# Side-chain replacements in a minibinder against a DPP IV N-terminal domain-containing protein

The target was a DPP IV N-terminal domain-containing protein from Caulobacteraceae.

Target sequence: MRTLLLASTILLSAGSAVAQETPSNILTPERVFSSPSLNGPVAKGVSLSPDGQLVAFLRSREDNVDVQDLWAAPTGEGEPYKLIDARALVPDAGELSEAEKARRERMRISARGVVEYAWDQQGRYILAPLEGDIFLASRADGKVRRLTETPADEIDAKVSPKGNYVSWVRDQNLVIYDLATGKETPITDDGAGLITWATAEFIAQEEMDRDTGYW

Starting minibinder sequence: GDGALAENVRRYFRALVKIMLRFPGESFREFKAVFLRIARQLDREQKEELFEIVEEEYERFRRRGRSPYNSPEQAERNFEELKREVNRLIRESS

Modelled complex:
Amino acid sequence: MRTLLLASTILLSAGSAVAQETPSNILTPERVFSSPSLNGPVAKGVSLSPDGQLVAFLRSREDNVDVQDLWAAPTGEGEPYKLIDARALVPDAGELSEAEKARRERMRISARGVVEYAWDQQGRYILAPLEGDIFLASRADGKVRRLTETPADEIDAKVSPKGNYVSWVRDQNLVIYDLATGKETPITDDGAGLITWATAEFIAQEEMDRDTGYW
Amino acid sequence: GDGALAENVRRYFRALVKIMLRFPGESFREFKAVFLRIARQLDREQKEELFEIVEEEYERFRRRGRSPYNSPEQAERNFEELKREVNRLIRESS
């Protein structure tokens, strides 16, 4: 078994923020299927869209088993297809940063290309970090938009609950990206100190909901 | 609804079978594992409906499906293996 399969398990534990359409507290087969736990330790990055019409999954490229693309399969009519082609979008991916190499070692991620992704809560987008930058696939038109193109890494990216923003951490600062305008707004500055995953999410919610109501 | 499985559950399983028929080897094994882990949570009637879904998706694949990654012969072997596993789960449910 190639180590690429183990990377999917790590992605599930690290990327936990999958669709939030929640059924009742009563344990039923439907709740099992609607839960992020469907992508448990044996899953290879399999995730159902919130409306149940697409299954997203990771799969190694035929020309390089160490590089993964993101695929989708309709639950109704239609054939599986590539949703994010890692090498079409980033044909010459360079060395990972030392920080990203260390993170991947801790997370047991050995693959390149698309190694993690998540549906937004509304099911309108898939957000995927790819080779150090953030990419957003739009379900409506199938287009993939590169949200960042910087030498710095962007990490811990998330689509806001209402789907109007994407947040990430760059150089230990929280940045909010407005999907309608393309404007980046730093929420924290150099004096804010370390940003943890939980702190970043809380700050983004407080600042953007207070200011806009569109978080 | 009319069947033992809710519609979104049926859709999900159809997609998993669709993938398993089109990809061999490691992909098949991984998706089979996901499929069976979820299927184990179902009751007997639901597992029986799941067996029908597997057969329907294979028939659909035979008629109109194609894959550059899996031969028709391997897809048939994947199908037969999946059928055996679902039948085993059904027997274990009684």
């Amino acid at each position: 078994m190639r180590t690429l399969l183990l990377a999917s398990t790590i992605l599930l534990s690290a990327g936990s923020a999958v669709a939030q359409e929640t059924p009742s507290n009563i344990l039923t087969p439907e709740r099992v299927f609607s839960s992020p736990s469907l992508n448990g330790p044996v899953a290879k990055g399999v995730s159902l869209s919130p409306d149940g019409q697409l299954v997203a999954f990771l799969r190694s490229r035929e020309d390089n088993v160490d590089v993964q693309d993101l695929w989708a399969a309709p639950t109704g009519e239609g054939e599986p297809y590539k949703l994010i082609d890692a090498r079409a979008l980033v044909p010459d991916a360079g060395e990972l940063s030392e920080a990203e190499k260390a993170r991947r070692e801790r997370m047991r991620i050995s693959a390149r290309g698309v190694v993690e992704y998540a549906w937004d809560q509304q099911g309108r987008y898939i957000l995927a970090p790819l080779e150090g930058d953030i990419f957003l696939a739009s379900r409506a038109d199938g287009k993939v938009r590169r949200l960042t193109e910087t030498p710095a890494d962007e990490i811990d990216a998330k689509v806001s609950p209402k789907g109007n923003y994407v947040s990430w951490v760059r150089d230990q600062n929280l940045v909010i990206y407005d999907l309608a305008t393309g404007k980046e707004t730093p929420i924290t500055d150099d004096g804010a100190g370390l940003i943890t995953w939980a702190t970043a999410e809380f700050i983004a919610q407080e600042e953007m909901d207070r200011d806009t109501g569109y978080w | 609804g009319d069947g033992a499985l809710a519609e979104n559950v049926r859709r999900y399983f159809r997609a998993l079978v669709k993938i398993m028929l089109r990809f061999p080897g490691e992909s098949f094994r991984e998706f089979k594992a996901v499929f069976l882990r979820i299927a184990r949570q179902l009751d007997r009637e639901q597992k029986e409906e799941l067996f029908e879904i597997v057969e329907e998706e294979y028939e659909r694949f035979r008629r109109r499906g194609r894959s550059p990654y899996n031969s028709p012969e391997q897809a048939e072997r994947n199908f037969e293996e999946l059928k055996r596993e679902v039948n085993r789960l059904i027997r274990e449910s009684s």

All structures and changes in binding described here were computed predictions, not measurements.

## Round 1: Arg11Gln

Replacing Arg11 with glutamine in the binder's first helix left predicted binding about the same. Both side chains lay against Thr75 of the target, although the binder shifted in its site. That contact apparently did not require a positive charge. The starting design remained the reference, the best design so far and the basis for the next replacement.

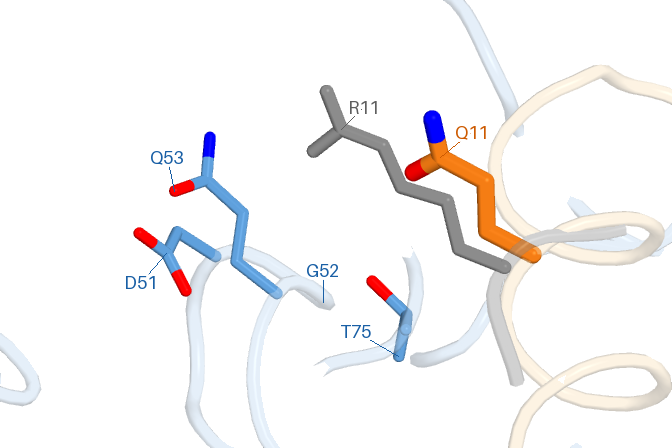
Arg11Gln is shown with the old side chain in gray, the new one in orange, and target residues Asp51, Gly52, Gln53 and Thr75 in blue. Here and below, any dashes link polar atoms that lie close in one sampled model; some don't hold up in repeat predictions, and the text doesn't count them.

## Round 2: Arg37Met

With Arg37Met in its second helix, the binder was predicted to bind more weakly. The arginine had only grazed the target stretch from Ser37 to Gly40, and methionine found no lasting contact. Losing those marginal interactions may have mattered, or a nonpolar side chain may have been ill suited to the edge of the interface. The replacement was dropped.

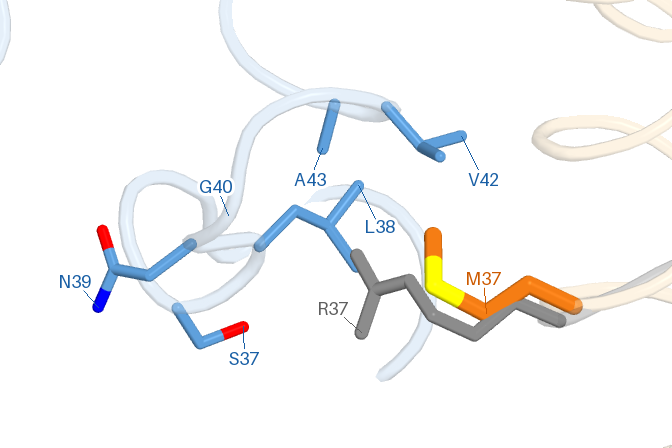
Arg37Met is shown beside target residues Ser37, Leu38, Asn39 and Gly40.

## Round 3: Arg37Glu

Reversing the charge at the same position, Arg37Glu, gave a design predicted to bind far more tightly. In place of arginine's light contact with target residues Ser37 to Gly40, glutamate brushed the target's Lys44. The binder also moved, so that its Asn8 reached target Leu48 while its Tyr12 left target Val55.

A negative charge near a lysine is plausibly more favorable than a positive one, but so faint a contact hardly explained so large a gain, and the repositioning may have contributed. Simply removing arginine was unlikely to be the cause, since methionine had done that too. This design became the reference.

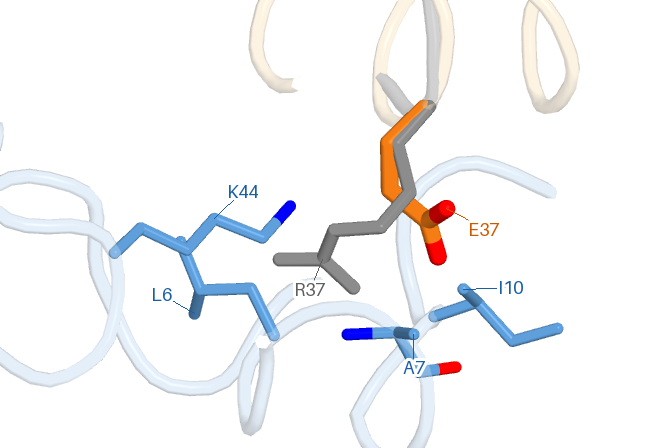
Arg37Glu is shown with target residues Leu6, Ala7, Ile10 and Lys44, with the earlier binder superimposed on the new pose.

## Round 4: Glu37Asp

The Glu37Asp variant was predicted to bind far more weakly than the new reference. Aspartate kept the negative charge and even formed a salt bridge with target Lys44. In the shifted complex, binder Val9 gained target Pro29, but binder Asn8 and Tyr12 lost target Leu48 and Leu38, respectively. Binder Arg11 also lost a hydrogen bond to the backbone of target Asp51.

Aspartate is one methylene shorter than glutamate, so pairing with the lysine may have drawn the binder into a position that suited its first helix less well. Charge alone evidently did not account for the preference at this position, and Glu37 was retained.

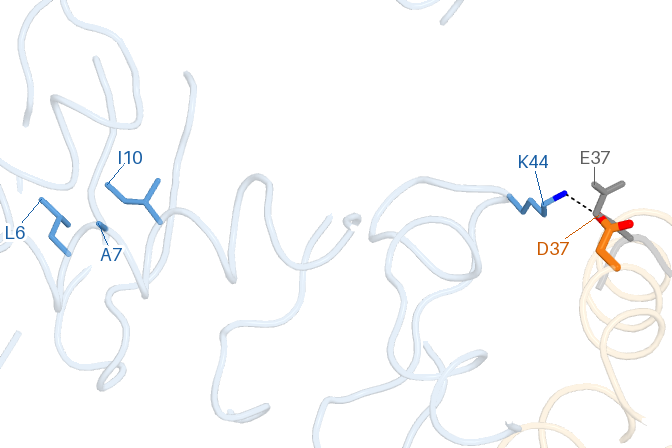
Glu37Asp is shown with target residues Leu6, Ala7, Ile10 and Lys44.

## Round 5: Asn8Arg

Asn8Arg, in the first helix, made no appreciable difference to predicted binding. Arginine preserved the contact with target Leu48 and added hydrogen bonds to the backbone of target Ser49 and Pro50. As the binder shifted, its Glu37 and Gln41 engaged target Leu27 and its Ile38 met target Val32, while its Tyr12 lost target Leu38. The cost of ordering a long, flexible side chain may have offset the added contacts. Asn8 stayed in the reference.

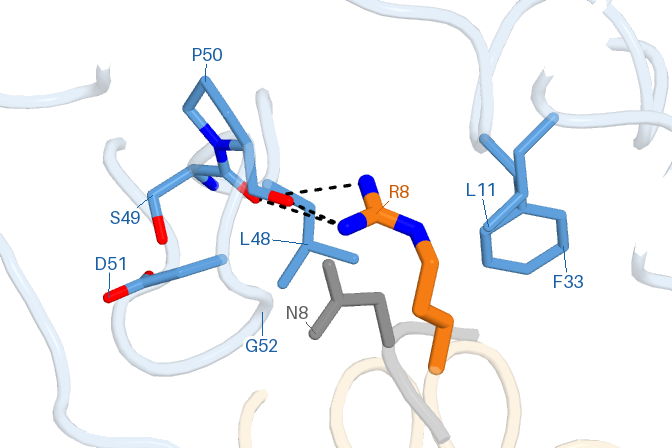
Asn8Arg is shown near target Phe33 and the target segment from Leu48 to Gly52.

## Round 6: Arg22Asn

Predicted binding was also essentially unchanged by Arg22Asn, at the far end of the first helix. Arginine had formed a salt bridge with target Glu79 and rested against Pro80, whereas the shorter, neutral asparagine kept only the proline contact. Binder Tyr69 moved from target Glu62 to Pro80, hydrogen bonding to its backbone, and binder Tyr12 lost target Leu38. Either the salt bridge contributed little or the rearrangement compensated for it. The replacement was not carried forward.

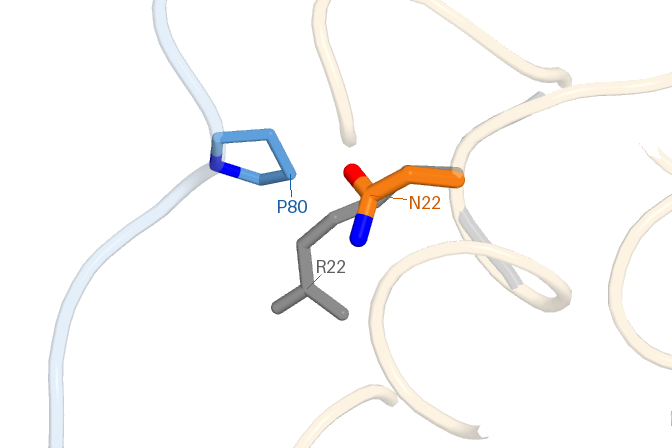
Arg22Asn is shown beside target Pro80, with the earlier binder superimposed on the new pose.

## Round 7: Arg11Tyr

When Arg11 was replaced with tyrosine, the design was predicted to bind far more weakly. Tyrosine still lay against target Gly52 and Thr75 but did not reproduce arginine's hydrogen bond to the backbone of target Asp51. The binder shifted, separating its Asn8, Tyr12 and Tyr69 from target Leu48, Leu38 and Glu62, respectively.

Glutamine had been tolerated here, although in the starting design, which lacked the Asp51 bond. Together the results suggested that a flexible polar side chain fitted this site better than a rigid ring. Arg11 was kept.

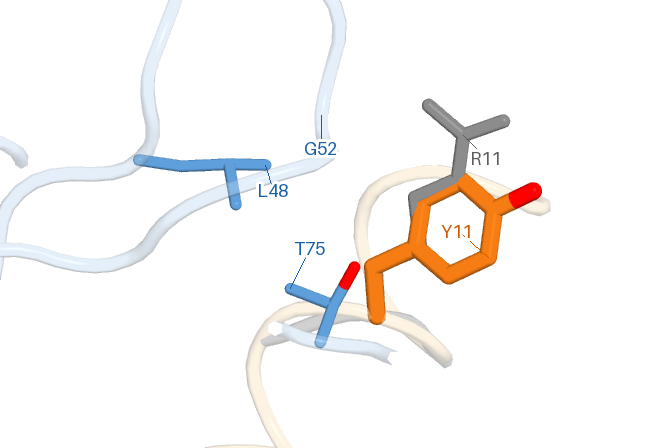
Arg11Tyr is shown with target Leu48, Gly52 and Thr75, with the earlier binder superimposed on the new pose.

## Round 8: Phe23Arg

Phe23Arg, in the loop after the first helix, produced a binder predicted to bind much more weakly. Phenylalanine had nestled among target Phe57, Arg59, Trp71 and Pro80. The variant could not be placed reliably on the target, so its contacts were unknown. A likely explanation was that it removed a ring from a largely aromatic, nonpolar patch and introduced a positive charge beside target Arg59. The reference stood.

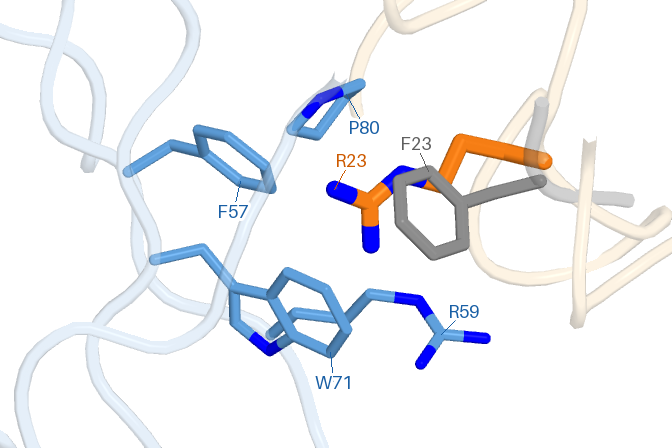
Phe23Arg is shown among target Phe57, Arg59, Trp71 and Pro80, with the variant superimposed on the reference pose.

## Round 9: Phe31Gln

The design carrying Phe31Gln in the second helix was predicted to bind far more weakly. The phenyl ring had sat against target Val46 and Phe57, both on strands, and glutamine only skimmed them. In the altered pose, binder Tyr12 exchanged target Leu38 for Val55, binder Ile38 gained target Pro29, and binder Asn8 lost target Leu48. A polar amide probably could not cover this hydrophobic surface as the ring had, and Phe31 was retained.

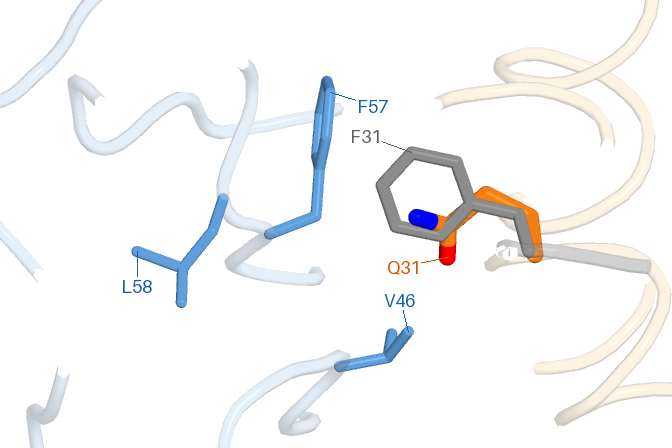
Phe31Gln is shown with target Val46, Phe57 and Leu58, with the earlier binder superimposed on the new pose.

## Round 10: Ala15Trp

After Ala15 in the first helix was replaced with tryptophan, the binder was predicted to bind far more weakly. Alanine's methyl group had fitted against target Val55 and Thr75, whereas no dependable arrangement of the complex emerged for tryptophan. The helix presumably approached the target too closely here to leave room for an indole ring. The reference kept its alanine.

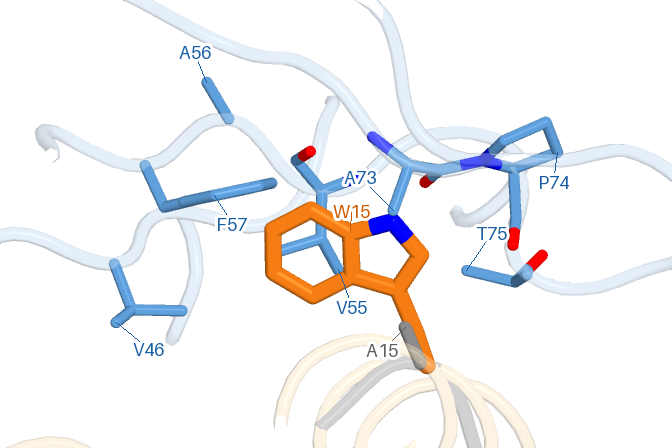
Ala15Trp is shown near target Val55, Phe57, Ala73 and Thr75, with the variant superimposed on the reference pose.

## Round 11: Gln41Tyr

Gln41Tyr, in the second helix, yielded a design predicted to bind much more weakly. Glutamine had made no persistent contact, and tyrosine only just reached target Leu27. The larger changes lay along the binder's first helix, where Asn8 lost target Leu48, Arg11 moved its hydrogen bond from the backbone of target Asp51 to Thr75, and Tyr12 exchanged target Val46 for Val55. The local contacts did not explain the loss, though the bulkier ring may have displaced the binder as a whole. The replacement was discarded.

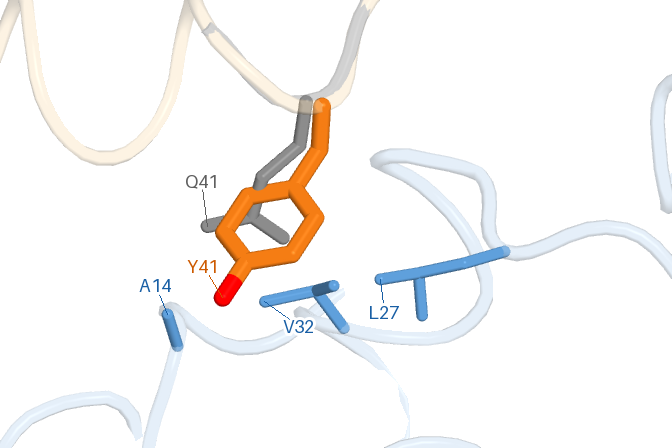
Gln41Tyr is shown with target Ala14, Leu27 and Val32, with the earlier binder superimposed on the new pose.

## Round 12: Tyr12Phe

With Tyr12Phe in the first helix, the design was predicted to bind more tightly. In the reference, tyrosine had contacted target Leu38 and Val46. Phenylalanine instead lay among target Phe33, Val46 and Val55, and the accompanying shift brought binder Ile38 against target Val32.

Burying a hydroxyl group without a hydrogen-bonding partner is costly, so its removal probably let the ring settle more comfortably among these nonpolar residues. The design, now carrying both Glu37 and Phe12, became the reference.

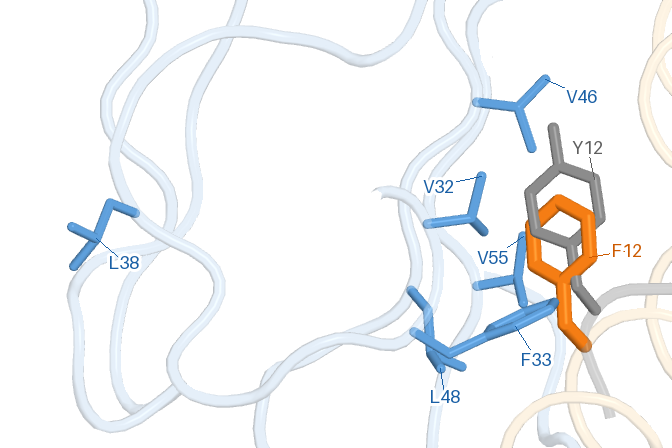
Tyr12Phe is shown among target Phe33, Leu38, Val46 and Val55.

## Round 13: Tyr69His

The loop replacement Tyr69His was predicted to leave binding much as it was. Tyrosine had rested against target Glu62 and Trp71, while histidine kept the tryptophan contact and hydrogen bonded to the glutamate. Either ring appeared adequate beside Trp71, and the new bond may have gained little over bonds to water. The reference retained Tyr69.

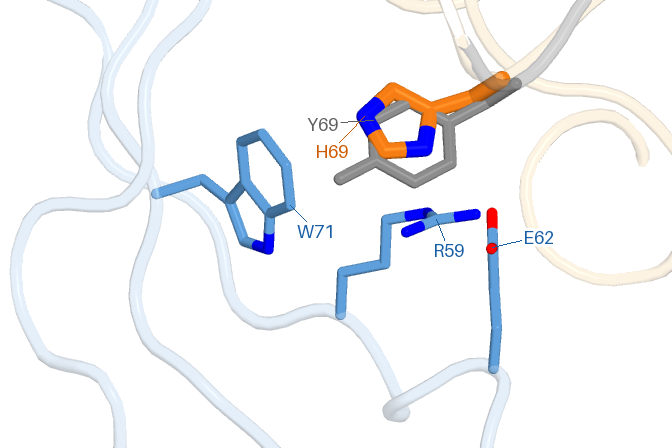
Tyr69His is shown with target Arg59, Glu62 and Trp71.

## Round 14: Phe23Arg

Phe23Arg was introduced into the reference containing Phe12, and the variant was again predicted to bind far more weakly. Phenylalanine had still occupied the patch formed by target Phe57, Arg59, Trp71 and Pro80, and with arginine the binder's placement was once more uncertain. The gain at position 12 evidently could not make up for losing this ring, so Phe23 was kept.

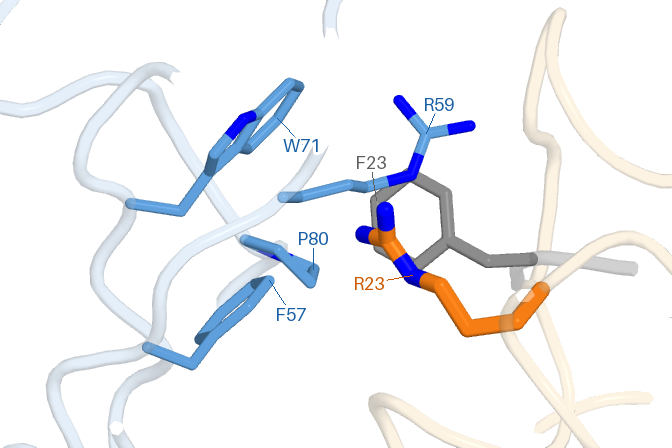
Phe23Arg is shown with target Phe57, Arg59, Trp71 and Pro80, with the variant overlaid on the pose of its parent design.

## Round 15: Ile38Phe

The Ile38Phe variant, altered in the second helix, was predicted to bind about as tightly as the reference. Isoleucine had contacted Pro29 and Val32 on a target helix, whereas phenylalanine had no consistent partner. The binder shifted, and its Phe12 and Tyr69 lost target Phe33 and Glu62, respectively. The contacts did not explain why these losses cost so little. The replacement was not adopted.

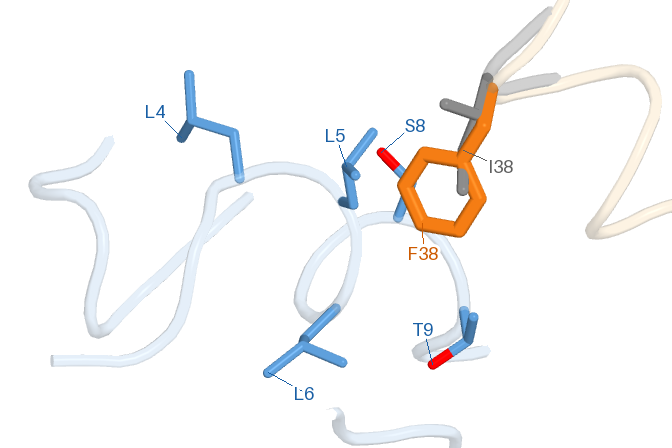
Ile38Phe is shown with target Leu4, Leu5, Leu6, Ser8 and Thr9, with the earlier binder superimposed on the new pose.

## The design carrying Tyr12Phe and Arg37Glu

The best design overall was the reference established in round 12. It was predicted to bind far more tightly than the starting design, and its interface was modelled with confidence.

Final sequence: GDGALAENVRRFFRALVKIMLRFPGESFREFKAVFLEIARQLDREQKEELFEIVEEEYERFRRRGRSPYNSPEQAERNFEELKREVNRLIRESS

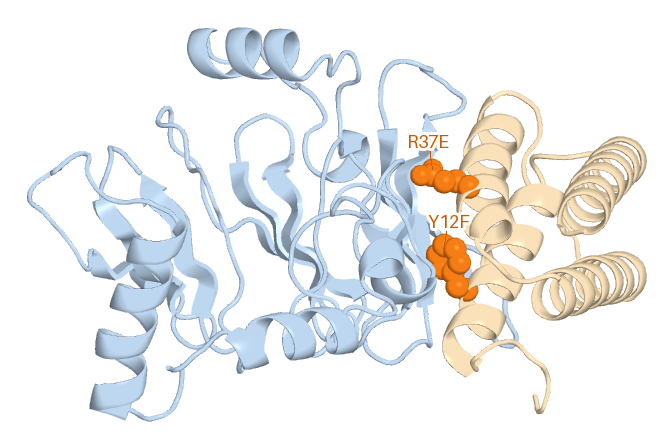
The final complex is shown with the target in pale blue, the binder in pale orange, and the side chains introduced by Tyr12Phe and Arg37Glu as orange spheres.

The predictions favored a binder that covered the target's hydrophobic surface with nonpolar rings. Binder Phe12 met target Phe33, Val46 and Val55, binder Phe31 covered target Val46 and Phe57, and binder Phe23 lay among target Phe57, Arg59, Trp71 and Pro80. Alongside these, the predictions favored a small side chain at binder position 15, a flexible polar one at 11, and glutamate at 37, even though that glutamate was not among the final design's steady contacts.

Other binder residues took part in the modelled interface but were never varied, so their importance remained untested. Among them, Ile19 lay against target Phe57 and Ala73, Lys18 hydrogen bonded to the target backbone at Pro74, Gly76 and Gly78, Ser27 bonded to target Arg59, and Arg64 paired with target Glu77. Binder positions 8, 22, 38 and 69 each tolerated the one alternative tried.

The predictions disfavored trading the binder's ring for a charge at position 23 or an amide at 31, introducing bulky rings at 11, 15 or 41, and placing methionine or aspartate at 37. An added hydrogen bond or salt bridge was not enough to tighten predicted binding, which appeared to depend more on how well the binder as a whole sat on the target's nonpolar surface.